# Substitutions in a nanobody directed at a DUF5615 PIN-like protein

A helical phenylalanine, set between an isoleucine and a lysine, is the most distinctive residue of the site examined here. It belongs to the target, a DUF5615 family PIN-like protein from the Patescibacteria group. Everything said below about structure and binding was inferred from computed models rather than measured.

Target sequence: MKFLFDENIGWRVVEFFKMQDYDIKSALDELRGESDKKILKIAYQEKRIIVTLDKDFCSFIFKDFIHCHGVILLRLSNESQENIINALKNVLENTGDELHGSFLVVNDDNVRIRKI

Starting nanobody sequence: DVQLVESGGGLVQAGGSLRVSCAASGRTSSLIAMGWFRQAPGKEREFVAAILLLDDDTYYADSVKGRFTISRDSAKNTVYLQMNSLKPEDTAVYYCAAYTLPGSDTDSGGRGYAYWGQGTQVTVSS

The predicted pose of the binder on its target:
């Protein structure tokens, strides 16, 4: 299962999950300076699930007809890299292979999911 | 499949208000978002507003922000667009649309706005 982490997900988060053998493309590291629309199109072309903190990043999906394979939207009150790691780790452990074709909203206390 | 049925279009004076609605039926559990697009004669279809069905988060085109409000009935798969302070340039056919993600079985990858209504005419007279 492949992921794209948006620009707001810091290098410690990326490194942690790469060390867990996840296939991650980091927009911060690999796509710096690219437009959000281009980043989303790359994620679709490479069959990557999008991980983002940014509601405005999601607006391109809905405003501009951009296709996705899945989205994890993190709506955390504490956006420290440690908290992002903990939230994502919990989602990946509990949801597993169901992430493909799913849109998840991850709050401090819960995870909401719509699966196709 | 999913069927979308719009209602509530009509003729209204500039500065007035109008509310359109869209009822979704069928396999609605797979829908990620519902939204509104509009198309004036001779123009390309443009995004108006969308609502994310998971948490009711909303998205608006800049041209309607502050004047239009998208909402839904939490007990139903019905979405509303409240249009206030209407201008003649808001005249268009308004289409309801529903956004999906690709499934693992039969759907093509990245379906996007796969389902569309027939449209409802909104006319704003000067």
């Amino acid at each position: 299962m492949k992921f794209l982490f948006d620009e707001n997900i810091g290098w410690r988060v990326v490194e942690f999950f790469k060390m867990q053998d996840y296939d991650i493309k980091s927009a911060l590291d690999e796509l710096r300076g690219e437009s959000d629309k281009k980043i989303l199109k790359i994620a679709y072309q490479e069959k990557r699930i999008i991980v983002t903190l940014d509601k405005d990043f999601c607006s391109f999906i809905f405003k501009d007809f951009i296709h996705c394979h899945g989205v994890i939207l993190l709506r955390l009150s504490n956006e420290s890299q440690e908290n992002i790691i903990n939230a994502l780790k919990n989602v990946l452990e509990n949801t597993g292979d169901e992430l493909h074709g799913s849109f998840l909203v991850v709050n401090d206390d819960n995870v909401r999911i719509r699966k196709i | 499949d999913v069927q979308l049925v719009e209602s509530g279009g009509g003729l209204v004076q500039a500065g007035g208000s109008l509310r359109v609605s869209c009822a979704a039926s069928g396999r609605t559990s797979s829908l990620i978002a519902m939204g509104w697009f509009r198309q004036a004669p001779g123009k390309e279809r443009e995004f108006v507003a969308a609502i994310l069905l998971l948490d009711d988060d909303t998205y608006y085109a800049d041209s309607v922000k502050g004047r239009f409000t998208i909402s839904r009935d939490s007990a139903k798969n019905t979405v509303y667009l409240q249009m206030n302070s209407l201008k003649p340039e808001d005249t268009a056919v308004y289409y309801c649309a529903a956004y999906t993600l690709p499934g693992s079985d039969t759907d093509s990858g990245g379906r996007g706005y796969a389902y569309w209504g027939q449209g409802t005419q909104v006319t704003v007279s000067s």

Residues are numbered sequentially along each chain, rather than by an antibody scheme. All substitutions were in the binder's antigen-binding loops (CDRs), and each trial was built on the running best. The starting design had no reliably modelled binding position.

## 1. A33S, Y59F and L101K

With A33S in CDR1, Y59F in CDR2 and L101K in CDR3, the design ranked worse. These substitutions added a hydroxyl, removed another and introduced a positive charge. Neither design could be placed reliably on the target, so contacts offered no explanation.

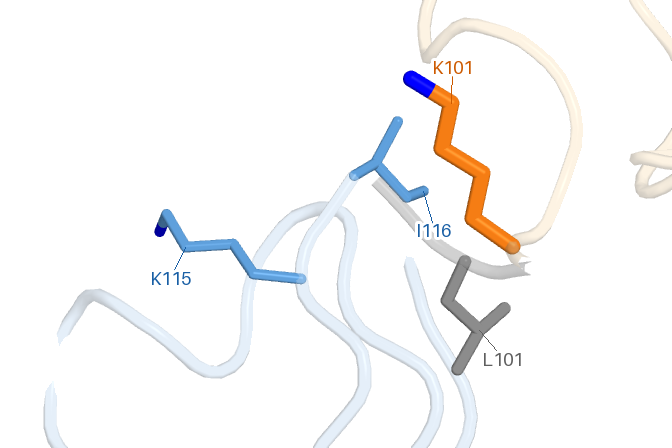
L101K near target Lys115 and Ile116, with the old binder overlaid on the new pose, the old side chain gray, the new one orange and target residues blue. Here and below, any dashes link polar atoms that lie close in one sampled model; a bond that most other predictions lack is treated as absent in the text.

## 2. L31D, R111I and A114G

L31D in CDR1, with R111I and A114G in CDR3, gave a predicted gain and became the running best. A defined pose emerged. Binder Ile111 formed a main-chain hydrogen bond with target Cys68 and lay against Cys68 and Ile116, nonpolar partners that plausibly suited isoleucine. The backbone of binder Asp31 bonded to target Arg114, while Gly114 in the binder made no lasting contact. No substitution could be credited individually.

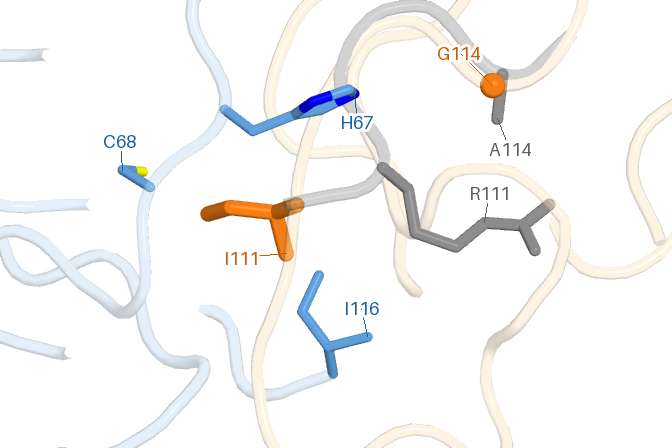
R111I and A114G with target His67, Cys68 and Ile116.

## 3. A33Y, A98L and D105S

Adding A33Y in CDR1 and A98L and D105S in CDR3 produced a better predicted binder, and all were retained. Where binder Ala33 had reached only target Phe62, the larger tyrosine also covered Ser59, Ile61 and Phe103, a largely hydrophobic patch suited to a ring. Binder Leu98 grazed target Phe62 and Phe65, and position 105 remained out of steady contact.

The pose also shifted. Binder Phe37 and Ala97 met target Phe62, while Tyr59 left it and Ile111 lost its main-chain bond. Wider hydrophobic coverage was a plausible, though untested, source of the gain.

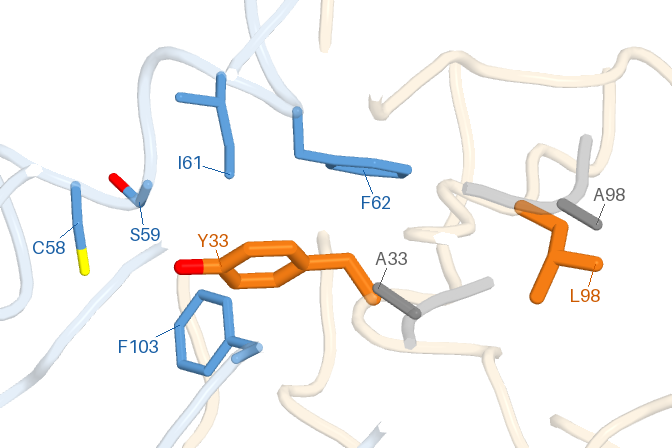
A33Y and A98L with target Ser59, Ile61, Phe62 and Phe103.

## 4. Y33V, D55N and G110P

The combination of Y33V (CDR1), D55N (CDR2) and G110P (CDR3) ranked far worse. Valine kept only target Phe62 from the tyrosine's patch, and neutral Asn55 exchanged a salt bridge to target Arg75 for contact with Val105. Pro110 lost the glycine's light contacts, and the binder's framework residues Phe37 and Phe47 came away from target Phe62. Any of these changes could have contributed.

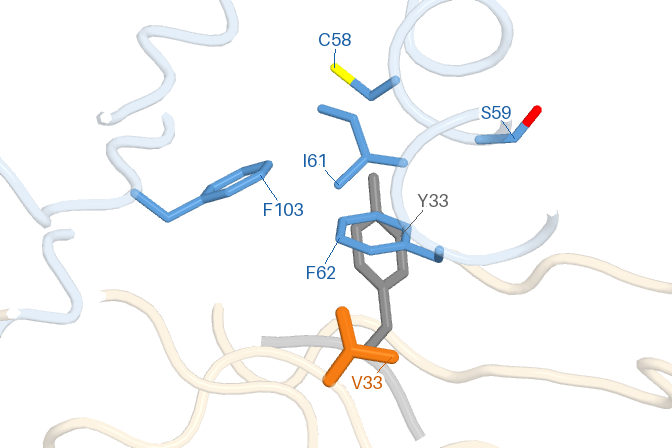
Y33V with target Ser59, Ile61, Phe62 and Phe103.

## 5. L53W, D55H and G110T

A large predicted loss followed L53W and D55H in CDR2 with G110T in CDR3. Binder Trp53, despite its size, only brushed target Arg114, as leucine had. His55 hydrogen-bonded to target Arg75 and Asn107 but gave up the salt bridge. Thr110 rested on target Gly101, which lost its main-chain bond to binder Gly103. The new contacts apparently did not compensate for those lost.

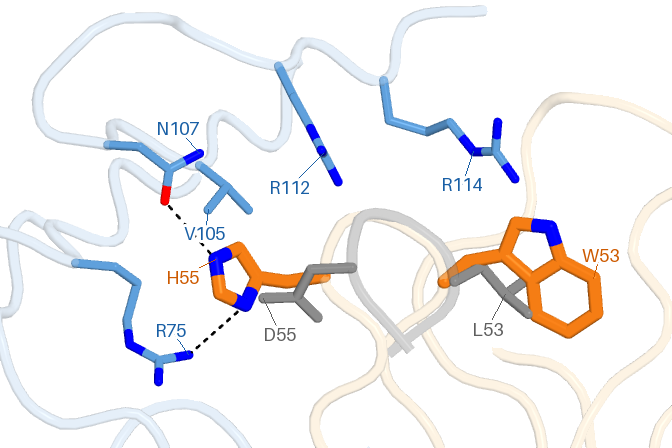
D55H and L53W with target Arg75, Val105, Asn107, Arg112 and Arg114.

## 6. Y113E

Y113E alone, in CDR3, was expected to reduce affinity sharply. The tyrosine had only skimmed target His67, yet with glutamate no dependable pose remained. So light a contact did not explain the loss; the ring may have supported the loop's own structure.

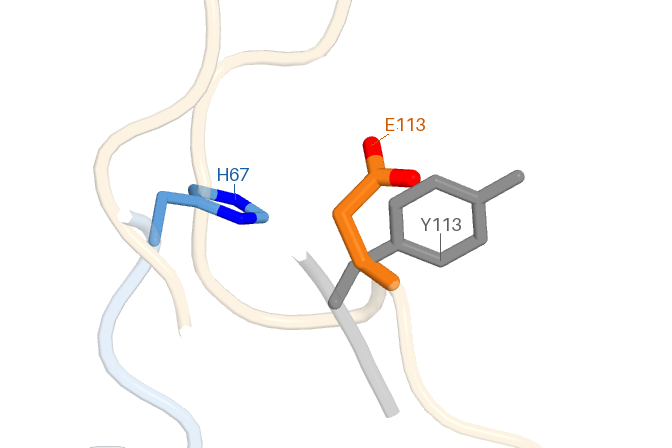
Y113E near target His67, with the variant overlaid on the earlier pose.

## 7. S29N, S30R and A97R

S29N and S30R in CDR1, with A97R in CDR3, made a poorer predicted binder. Each residue gained contact: Asn29 bonded through its backbone to target Arg114, Arg30 lay against Ile116, and Arg97 added a bond to the Phe62 backbone. However, binder Tyr99 lost its hydrogen bond to target Ile66 and its contact with Cys68. A long, charged side chain beside target Phe62 and Phe65 may have disturbed the neighbouring fit.

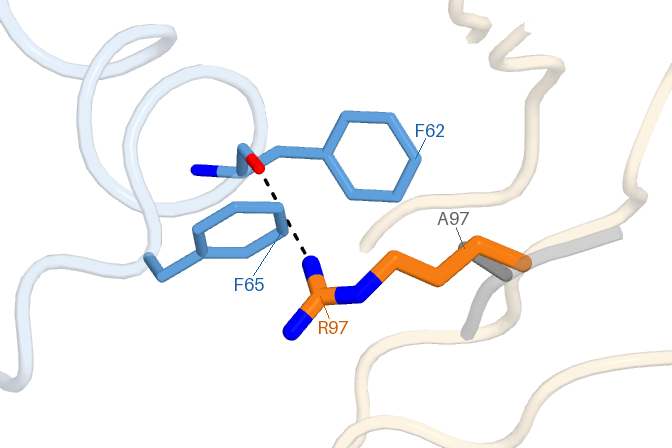
A97R with target Phe62 and Phe65.

## 8. G110K

The single CDR3 substitution G110K ranked far worse. Glycine had lightly touched target Cys68, His69 and Gly101, whereas lysine found no steady partner, and binder Ser104 lost its hold on target His100. Proline, threonine and lysine here had all accompanied large losses, suggesting that the loop needed glycine's small size or backbone freedom.

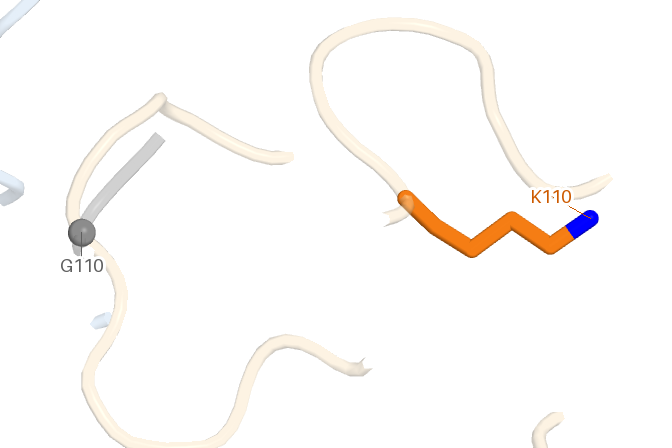
G110K, with the old binder overlaid on the new pose and no target residue close enough to draw.

## 9. S30G, Y99L and G114R

Combining S30G in CDR1 with Y99L and G114R in CDR3 brought a large predicted loss. The variant could not be positioned reliably. Binder Tyr99 had contacted target Ile61, Phe62, Ile66 and Cys68 and hydrogen-bonded to the Ile66 backbone, a bond that leucine's side chain cannot make. Ser30 and Gly114 had been marginal contacts, making the tyrosine the likeliest cause, although this was not isolated.

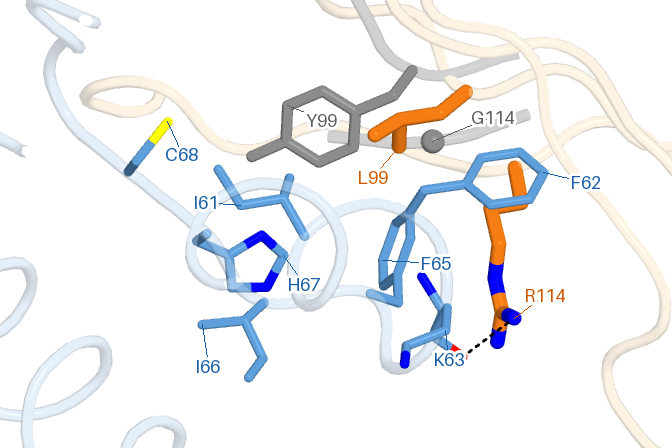
Y99L and G114R with target Ile61, Phe62, Phe65, Ile66 and Cys68.

## 10. L53H

With L53H in CDR2, the design ranked worse. Histidine turned a glancing contact with target Arg114 into close packing and a hydrogen bond. At target His100, a bond from binder Gly109 appeared and one from Ser104 disappeared. These contacts did not clearly account for the loss.

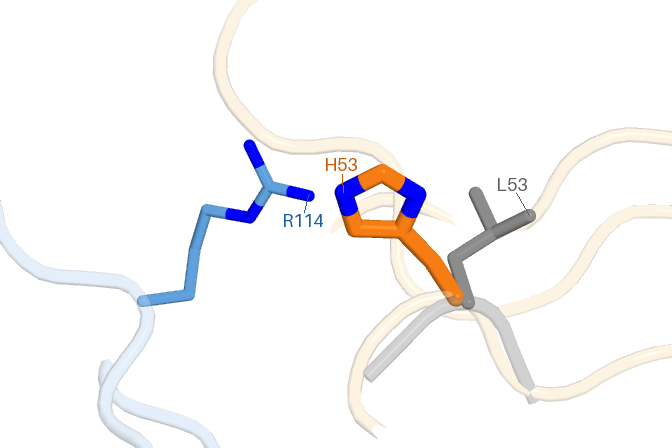
L53H with target Arg114.

## 11. D31L

D31L, which restored the original CDR1 residue, was expected to enhance affinity and was carried forward. Both residues bonded to target Arg114 through the backbone, so the acidic side chain was dispensable and the contacts left the gain unexplained. The improvement in trial 2 had therefore probably come from its CDR3 substitutions.

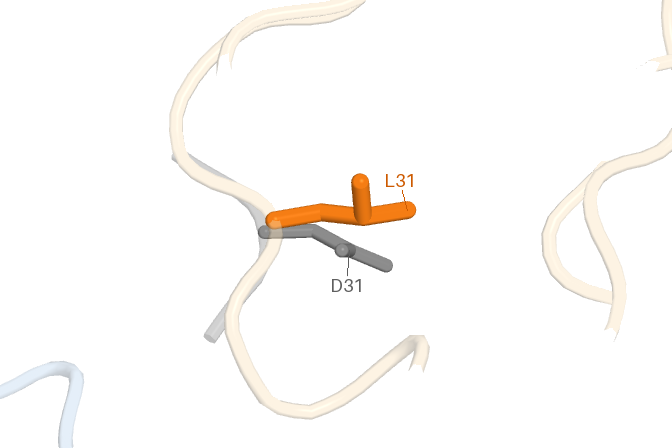
D31L, with no target residue close enough to draw.

## 12. S104K

S104K in CDR3 left the ranking essentially unchanged and was not retained. Lysine kept the contact with target His100, added a main-chain bond to it and formed a salt bridge with target Asp97. Exposed charge pairs often yield little once the cost of shedding water is paid, which may have applied here.

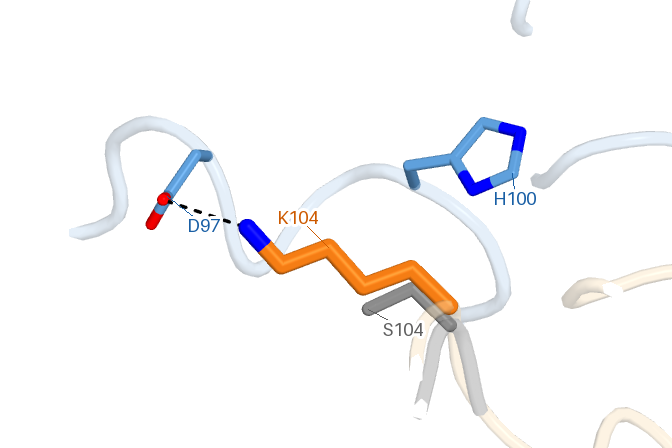
S104K with target Asp97 and His100.

## 13. Y33K, G35S and S104Y

Y33K and G35S in CDR1, together with S104Y in CDR3, yielded a much poorer predicted binder. No trustworthy pose survived. Lysine replaced the ring covering target Ser59, Ile61 and Phe62 with a charged chain, probably a poor match for that surface. Added bulk at binder position 35, beside target Phe62, or at 104, beside His100, may also have mattered.

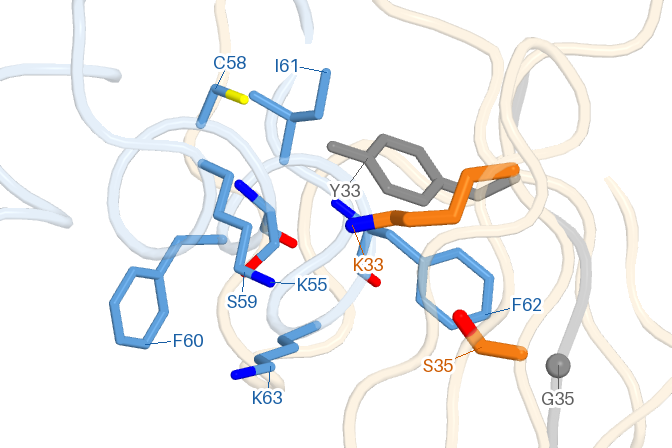
Y33K and G35S near target Ser59, Ile61 and Phe62, with the variant overlaid on the earlier pose.

## 14. D57S, I111R and G114A

A predicted loss resulted from D57S in CDR2 and the CDR3 reversions I111R and G114A. Binder Asp57 had formed salt bridges with target Lys55 and Arg75, whereas serine managed only a hydrogen bond to Arg75. Arg111 kept isoleucine's partners, target Tyr44 and His67, and Ala114 sat more closely against Phe65. Binder Tyr99 meanwhile lost packing with target Ile66 and Cys68. Weaker charge pairing and a looser CDR3 fit were both plausible causes.

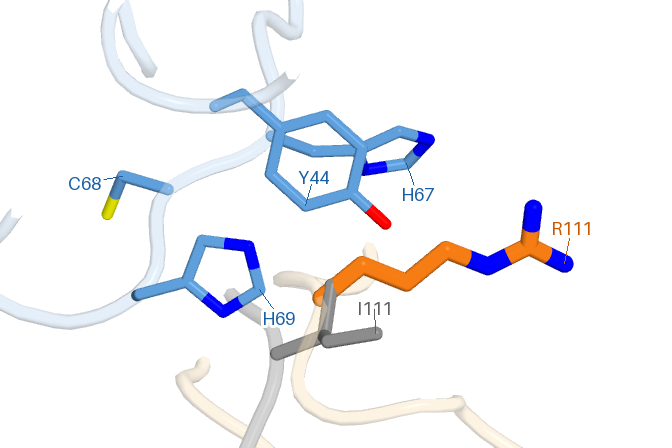
I111R with target Tyr44, His67, Cys68 and His69.

## 15. P102I

P102I in CDR3 ranked better and became the running best. Like proline, isoleucine made only slight contact with target Ile116, but its surroundings changed. Binder Leu101 moved from target Cys68 and Gly101 to Lys115, Ser30 bonded to the Lys115 backbone as Ser29 released Arg114, and Tyr33 regained target Phe103. Removing proline's constraint may have allowed the loops to settle differently.

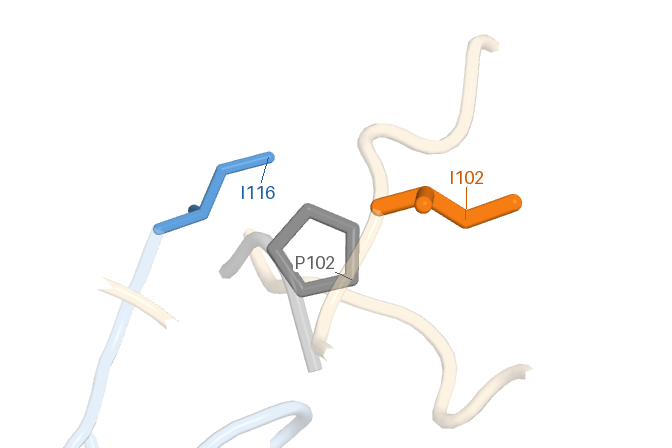
P102I with target Ile116.

## 16. G112A

G112A in CDR3 was expected to reduce affinity greatly. The glycine backbone had hydrogen-bonded to target His67 and Cys68; alanine lost both bonds and merely grazed His67. Binder Ser30 also lost its bond to target Lys115. Even a methyl group appeared incompatible with this close backbone approach.

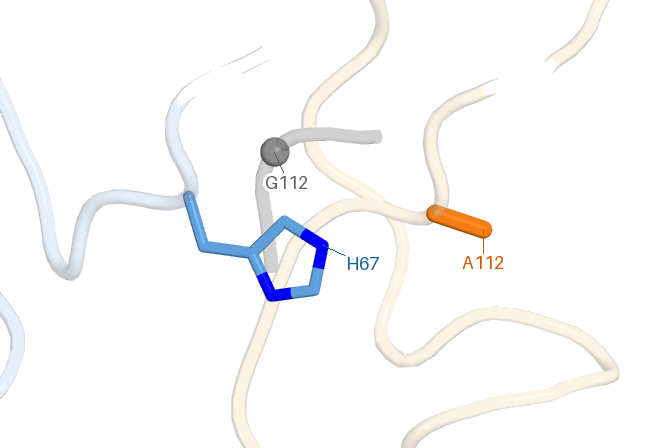
G112A near target His67, with the old binder overlaid on the new pose.

## The preferred design and the requirements of the site

The best design overall came from trial 15. It carried A33Y, A98L, P102I, D105S, R111I and A114G, ranked far better than the start and had a confidently modelled interface.

Final nanobody sequence: DVQLVESGGGLVQAGGSLRVSCAASGRTSSLIYMGWFRQAPGKEREFVAAILLLDDDTYYADSVKGRFTISRDSAKNTVYLQMNSLKPEDTAVYYCALYTLIGSSTDSGGIGYGYWGQGTQVTVSS

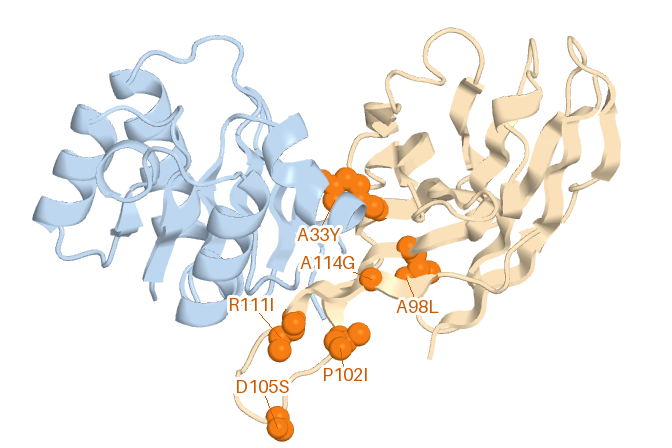
The final complex, with the target pale blue, the binder pale orange and side chains that differ from the start as orange spheres.

The predictions favored a hydrophobic enclosure of target Phe62, built from binder Tyr33, Phe37, Phe47, Ala50, Ala97 and Tyr99. Tyrosine suited position 33 for its reach and 99 for combining packing with a hydrogen bond. Binder Ile32, Leu52 and Leu54 extended the nonpolar surface over target Phe103, while Asp55 met target Arg75 and Asp57 paired with both Arg75 and Lys55. Evidence for these side chains came from contacts or combined substitutions.

Single substitutions gave firmer guidance, favoring binder Gly110 and Gly112, whose backbones bonded to target Gly101, His67 and Cys68, along with Tyr113. They also preferred leucine at 31 and 53, and isoleucine over proline at 102. The models argued against enlarging those two glycines, neutralizing the CDR2 aspartates or placing charge beside target Phe62. Added polar contacts alone brought no predicted benefit: this target favored aromatic packing, matched charges and a close CDR3 backbone fit.